The starting design is a nanobody that sits across the helices of a WhiB family transcriptional regulator from Streptomyces, with its CDR3 running along an acidic loop of the target. The complexes described here are computer models, and every binding outcome is a prediction drawn from them rather than a measurement.

Target: MTAVETLLRRYDDALEAVTDEDMVAWCATSDPAAFHPDHVSGLNVAPYGDERIALRVCAGCPLTGPCLIQEFREVQSADDIKGVRGGLRQSERRALYAALAERGQQ

Starting nanobody: QVQLVESGGGSAQPGGSLRLSCAVSGSDPDILLIGWFRQAPGKQRELVARIDEPIPGINYADSVKGRFTISRDNGWNTVYLQSNSLKPEDSAVYYCNVLFNDIDKKKARRYWGQGTQVTVSS

A model of the two together, with the target as the first chain:
């Protein structure tokens, strides 16, 4: 399974994880600045430093799906995708955004 | 609160068509996704079709691609599932579903309709 195929599955699973009860984001009490790391890793490189720390705040968050959808509604292109959001780093969300747009054309 | 009312279910012959409707009430700015799921007796609930606005568009289950079409009207208060070329395997209770996302409160949840029965005779 390719990295992009894994991201698509994680996205679909994250949407399926939202229940019929109110669920609260894990980052609700976090400092927003923590989600704009100085380091940005490429898709084939393991995250490290402040990017990895930001990713841990989102790890296992039940609302990563809604968080990702909301960002994708707000941006005009993949270039607008920055920082860490929805449990994914910038390179992963840019790849996911492109893959979802391609899937929606089919 | 968001409320959903399904309609349009019923009986069909193989090869026939039914049009399911879902009237959505409640807070509209916070609705991210609208979709249809179905559950046959003894089976788990499965996705049929979902509108993911504005990206990534529309997602269909492989079993219904080319036969079912999800759409919404200009008022965006009603979502439809046009179910063509129906098969006995399509028999199930069909549920409308929305994903509600309150960004300001950093909360989300799903809301489900009561379900509408679709029965395709063998």
């Amino acid at each position: 399974m390719t990295a992009v195929e894994t991201l698509l599955r994680r996205y679909d699973d994250a949407l399926e994880a939202v229940t019929d009860e109110d669920m609260v984001a894990w980052c609700a009490t976090s400092d927003p600045a923590a989600f704009h790391p100085d380091h940005v890793s490429g898709l084939n490189v393991a995250p490290y430093g402040d990017e990895r720390i930001a990713l841990r705040v989102c790890a296992g968050c039940p609302l990563t799906g809604p968080c990702l959808i909301q960002e994708f509604r707000e941006v005009q292109s993949a270039d607008d995708i920055k920082g860490v959001r929805g449990g994914l780093r910038q390179s992963e969300r840019r790849a996911l955004y492109a893959a979802l747009a391609e899937r929606g054309q089919q | 609160q968001v409320q959903l009312v399904e309609s349009g279910g019923g009986s069909a012959q193989p090869g026939g068509s039914l049009r399911l409707s879902c009237a959505v009430s409640g807070s509209d700015p916070d609705i991210l996704l609208i979709g249809w799921f179905r559950q046959a007796p003894g089976k788990q609930r499965e996705l049929v079709a979902r509108i993911d606005e504005p990206i990534p568009g529309i997602n269909y289950a492989d079993s219904v691609k080319g036969r079912f079409t999800i759409s919404r009207d200009n008022g965006w208060n009603t979502v439809y599932l046009q179910s063509n070329s129906l098969k006995p395997e399509d028999s199930a209770v069909y549920y409308c579903n929305v994903l509600f996302n309150d960004i300001d409160k950093k909360k989300a949840r799903r809301y489900w309709g009561q379900g509408t029965q679709v029965t395709v005779s063998s």

Numbering is sequential along each chain and follows no antibody scheme. Binder residues 106 to 110 form backbone hydrogen bonds along the target stretch from L15 to A25, which includes D20, E21 and D22. The binder's L32, L33, I55, P56 and L99 lie against largely hydrophobic target side chains, and its R50 forms a salt bridge with target D12. Each step mutates the parent, the best design so far, and is compared with it.

With I to V at position 31 in CDR1, the binder is predicted to bind about as well as the parent. The isoleucine only grazes target R73, and the valine hydrogen bonds to it through the backbone, which needs no particular side chain. Binder N59 gains contact with target R103 while binder I103 leaves target Q70. The mutation is not kept.

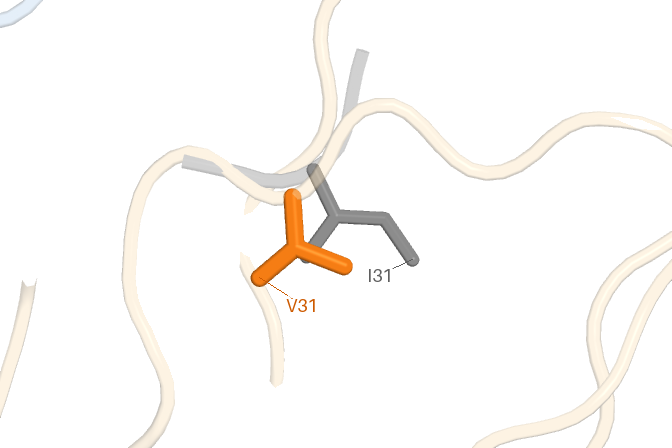
I to V at binder position 31, with the old side chain gray and the new one orange; target residues, blue in the close-ups, are too distant to appear here. Each close-up shows one of several predicted models, with close polar atoms joined by dashes; the text follows the consensus of the predictions, so the two can differ.

K to D at position 106 in CDR3 likely disfavors complex formation in the model. The lysine pairs its backbone with target A25 and rests against A28, whereas the aspartate variant cannot be placed reliably. A negative charge may be unwelcome on a strand that follows an acidic loop. The lysine stays.

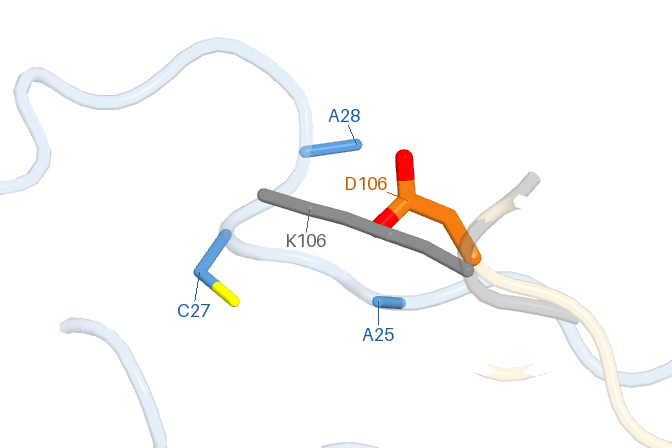
K to D at binder position 106, with target A25, C27 and A28.

R to M at position 109 in CDR3 is predicted to be a large impairment. The arginine lies along target D20, E21 and D22 and hydrogen bonds to the backbone of D20. Methionine has length but lacks the charge and the hydrogen bond donors, which may be why no dependable binding arrangement emerges. The parent stands.

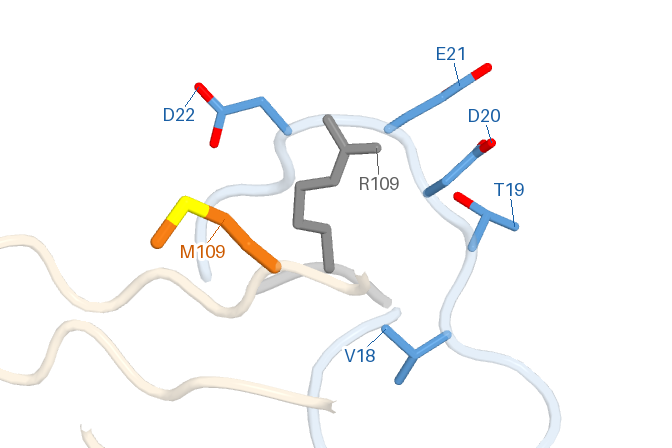
R to M at binder position 109, with target residues V18 to D22.

The next step combines I to T at position 58, R to Y at position 109 and R to S at position 110. The computed verdict is a heavy loss, and the variant's placement is uncertain. In the parent, I58 in CDR2 just reaches target G104, R109 lines the acidic loop, and R110 hydrogen bonds to the backbone of target L15, V18 and T19. Removing both arginines is a plausible cause, though the three effects cannot be separated. None of the mutations is kept.

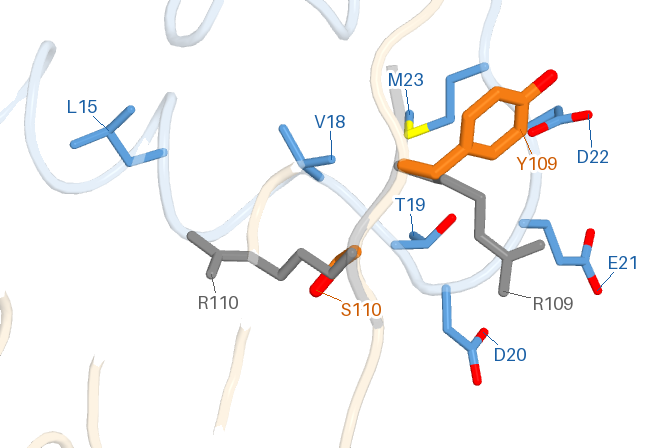
R to Y at binder position 109 and R to S at 110, laid onto the parent's pose, with target L15 and V18 to M23.

With P to Q at position 54 in CDR2, predicted binding is much the same. The proline has no consistent partner, while the glutamine touches and hydrogen bonds to target R73, and neighboring binder I55 reaches target I69 and F72. A hydrogen bond to a flexible arginine may be worth little more than the bonds to water it replaces. The proline stays.

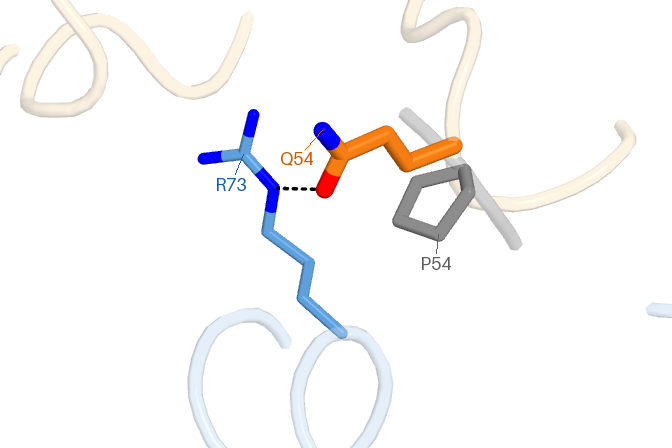
P to Q at binder position 54, with target R73.

N to Y at position 101 in CDR3 likely favors complex formation, according to the prediction. The asparagine hardly reaches target P66 and Q70, but the tyrosine lies against both. Aromatic rings sit well on proline, so the larger side chain probably covers helix surface that was left open. Binder K107 also gains a salt bridge with target D22. This variant becomes the parent.

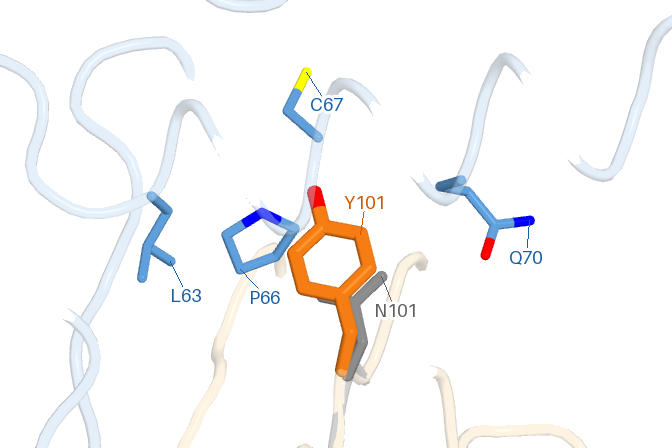
N to Y at binder position 101, with target L63, P66, C67 and Q70.

D to E at position 30 in CDR1 is a probable wash in the model. Both acids make only glancing contact with target R73, so the extra methylene does not produce a salt bridge. Binder P56 registers a contact with target Y11, to no evident benefit, and the parent is unchanged.

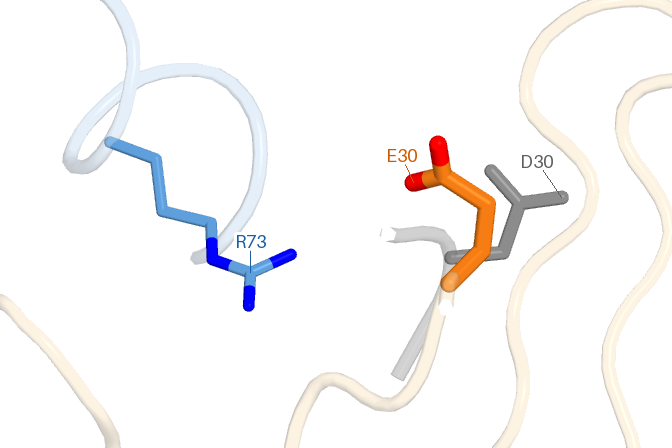
D to E at binder position 30, with target R73.

For L to K at position 99 in CDR3, the predicted verdict is a large loss. The leucine nestles against target V18 and P66, and the lysine variant finds no convincing fit. A charged amine would probably have to shed water at this nonpolar spot with little in return. The leucine stays.

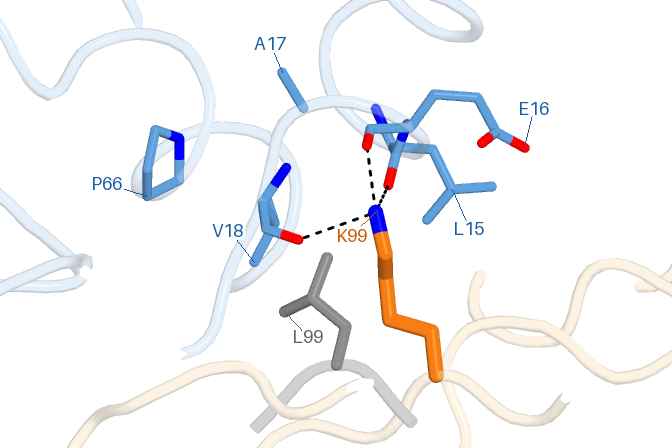
L to K at binder position 99, with target L15 to V18 and P66.

With P to I at position 54, the binder is expected to bind worse. In this parent the proline touches target R73, as does the isoleucine, and binder R109 even gains a salt bridge with target D22. The contacts do not explain the decline, and the mutation is dropped.

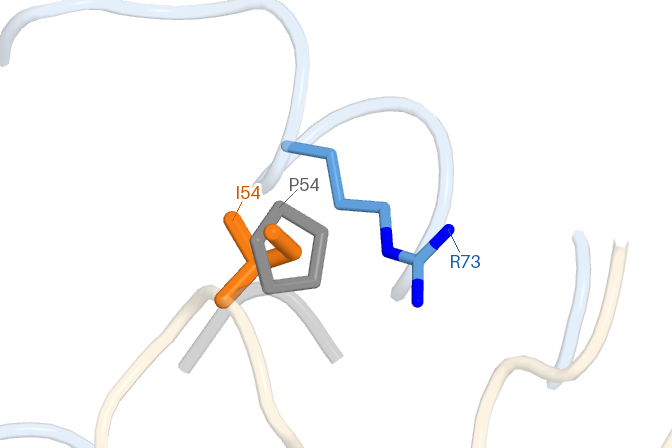
P to I at binder position 54, with target R73.

R to M at position 109, now on the parent carrying Y101, likely disfavors complex formation strongly, with the model again unable to settle on a placement. The arginine it replaces hydrogen bonds to the backbone of target D20 and lies against D20 and D22. The tyrosine evidently cannot make up for it, and R109 is retained.

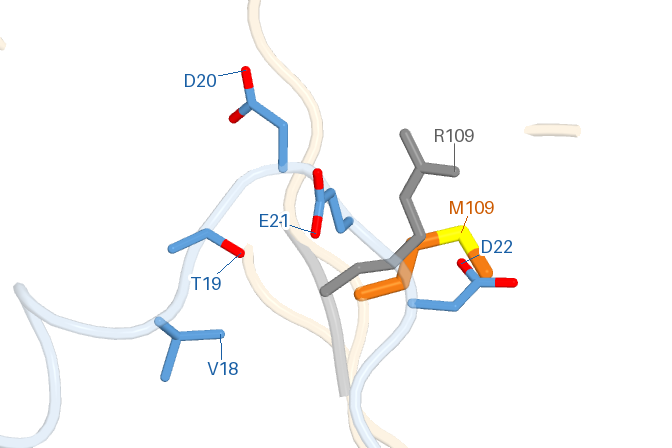
R to M at binder position 109 in the Y101 parent, with target residues V18 to D22.

L to F at position 99 is predicted to be a severe impairment. The leucine's contacts with target V18 and P66 give way to a complex that cannot be modeled with confidence. Phenylalanine is hydrophobic, so taken with the lysine result this suggests a site that selects for size and shape as well. The parent keeps its leucine.

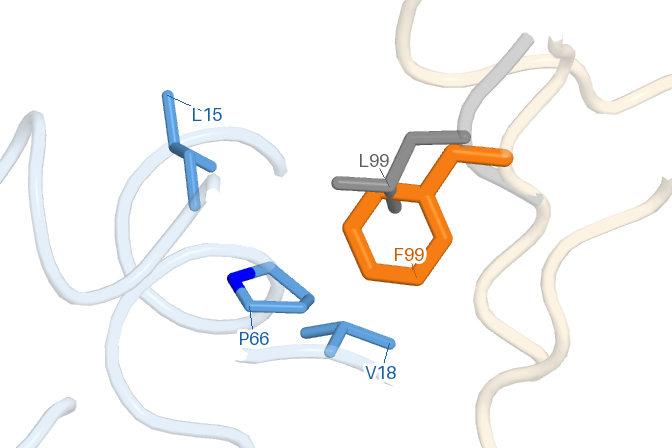
L to F at binder position 99, with target L15, V18 and P66.

L to I at position 32, I to Y at position 58 and K to R at position 106 arrive in one step, and the computed verdict is a gain. In CDR1, I32 touches target P66, I69 and R73 just as the leucine did. Y58, like the isoleucine, only brushes target R103 and G104. R106 keeps the positive charge and the backbone bond to target A25, and adds C27 to its contact with A28.

Elsewhere, binder P54 reaches target F72 and binder R109 forms a salt bridge with target D22, while binder L99 and R110 lose side-on contact with target P66 and V18, respectively. No single mutation can be credited, and all three pass into the new parent.

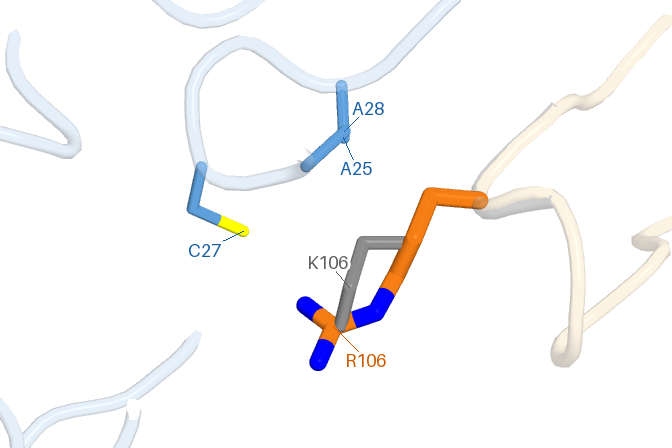
K to R at binder position 106, with target A25, C27 and A28.

With K to Q at position 107 in CDR3, predicted binding is weaker. Glutamine preserves the contact with target V24 but loses both the contact and the salt bridge with target D22. The lysine's charge therefore appears useful beside the acidic loop, and it stays.

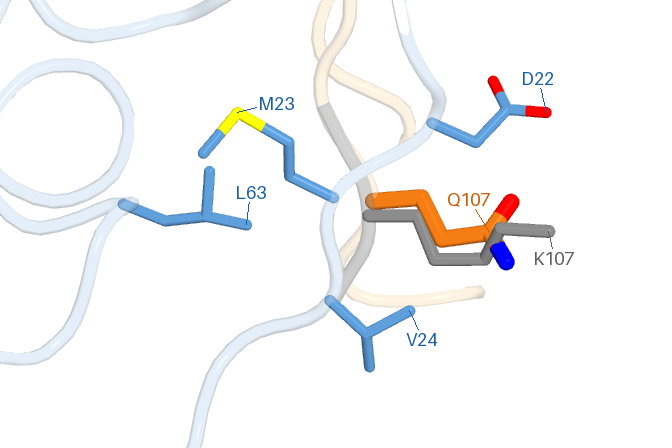
K to Q at binder position 107, with target D22, M23, V24 and L63.

E to P at position 53 in CDR2 likely leaves complex formation about unaffected in the model. The glutamate only skims target R73, whereas the proline lies against target I69, F72 and R73. Other contacts shift in both directions: binder P54 trades target F72 for Y97, binder I55 leaves Y97, and binder D52 loses a hydrogen bond to target Y11, while binder L99 and R110 recover their lost contacts. These changes may cancel out, and the mutation is not kept.

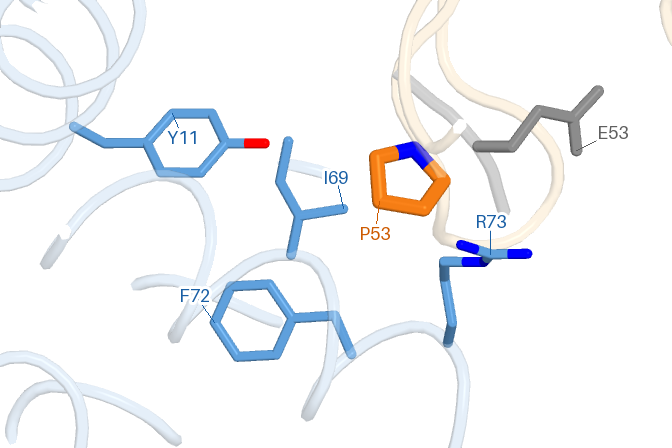
E to P at binder position 53, with target Y11, I69, F72 and R73.

R to D at position 106 is predicted to be a major impairment. The aspartate keeps the backbone bond to target A25 and the contact with A28, losing only C27. So small a change in contacts points to charge as the likelier cause, in agreement with the earlier aspartate at this position. The arginine stays.

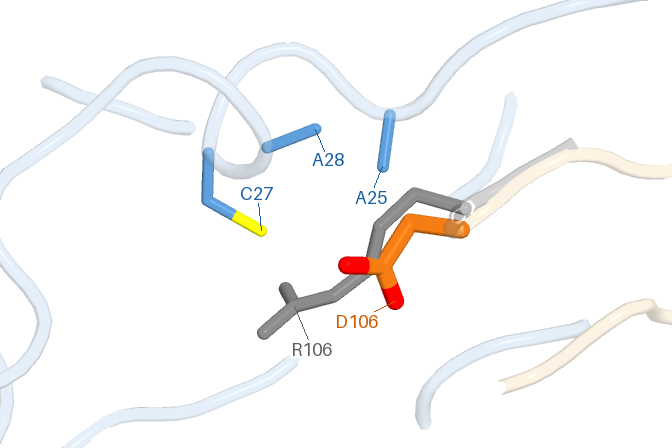
R to D at binder position 106, with target A25, C27 and A28.

For D to A at position 52 in CDR2, the predicted verdict is a gain. The aspartate hydrogen bonds to target Y11, and the alanine has no lasting contact of its own. Around it, binder I55 reaches target F72, binder P56 meets target Y11, and binder Y58 forms a backbone hydrogen bond with target G104. Binder P54 loses target F72, and binder R109 its salt bridge with target D22. One hydrogen bond may not repay the cost of holding a carboxylate near a largely hydrophobic surface, and removing it may let CDR2 seat better. This variant becomes the parent.

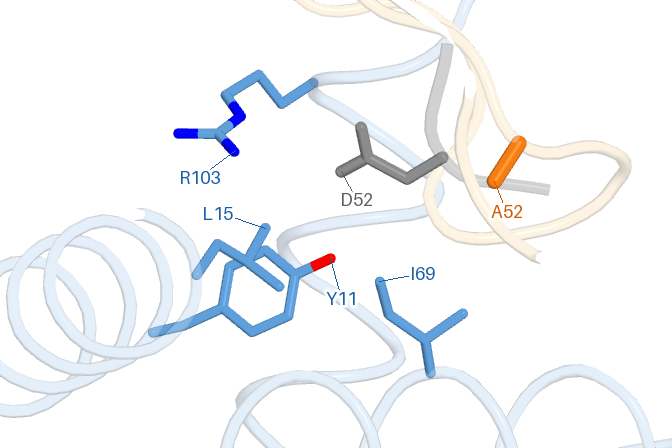
D to A at binder position 52, with target Y11, L15, I69 and R103.

With Y to T at position 58, R to D at position 106 and R to Y at position 109, the binder is expected to bind far worse, and no trustworthy arrangement is found. In the parent, Y58 lies against target G104 and Q106, R106 pairs with target A25, and R109 lines target D20 to D22. The aspartate already fares badly alone, and losing a second arginine probably compounds the harm, but each mutation's share is unknown. The parent stands.

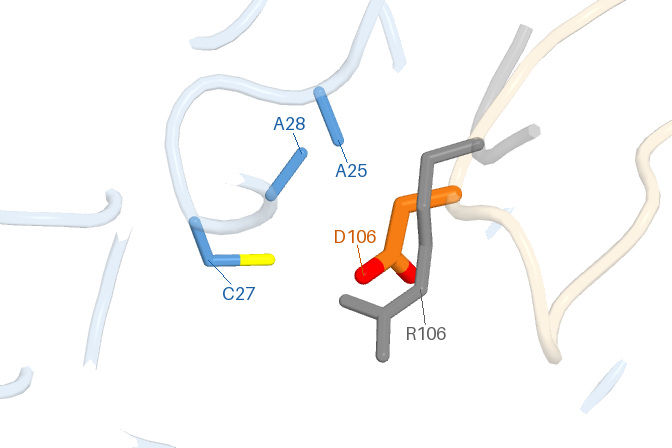
R to D at binder position 106, one of this step's mutations, with target A25, C27 and A28.

The best design overall carries I32, A52, Y58, Y101 and R106. It is predicted to bind far better than the starting nanobody, although confidence in its modeled interface is only moderate.

Final nanobody: QVQLVESGGGSAQPGGSLRLSCAVSGSDPDIILIGWFRQAPGKQRELVARIAEPIPGYNYADSVKGRFTISRDNGWNTVYLQSNSLKPEDSAVYYCNVLFYDIDKRKARRYWGQGTQVTVSS

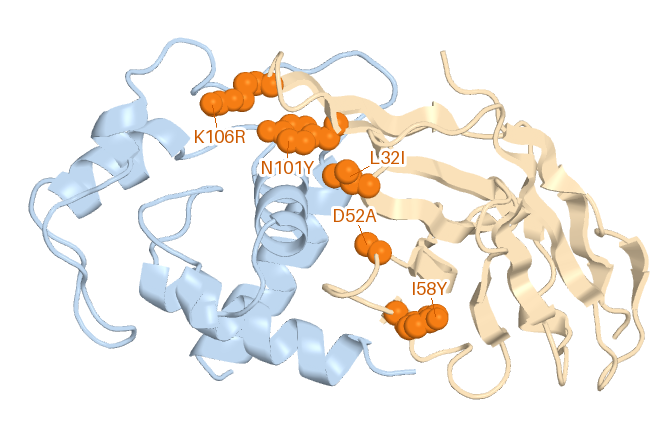
The final complex, with the target pale blue, the binder pale orange and the side chains that differ from the start as orange spheres.

For this target, the predictions favor a positively charged CDR3 strand that pairs its backbone with the acidic loop: arginine or lysine at binder position 106, lysine at 107 and arginine at 109. Binder R110 is also well connected, though it is never mutated alone. Against the target patch formed by V18, P66, I69 and Q70, they favor leucine at binder position 99, tyrosine at 101 and an aliphatic side chain at 32. In CDR2, they favor a small, uncharged alanine at 52, with I55 and P56 covering target Y11, F72, Y97 and L100. Tyrosine at 58 fits the final model, but its own contribution is not isolated.

The predictions disfavor an acid at binder position 106, loss of the charge at 107 or 109, lysine or phenylalanine at 99, and isoleucine at 54. New contacts with target R73 from binder positions 31, 53 or 54 bring no predicted gain.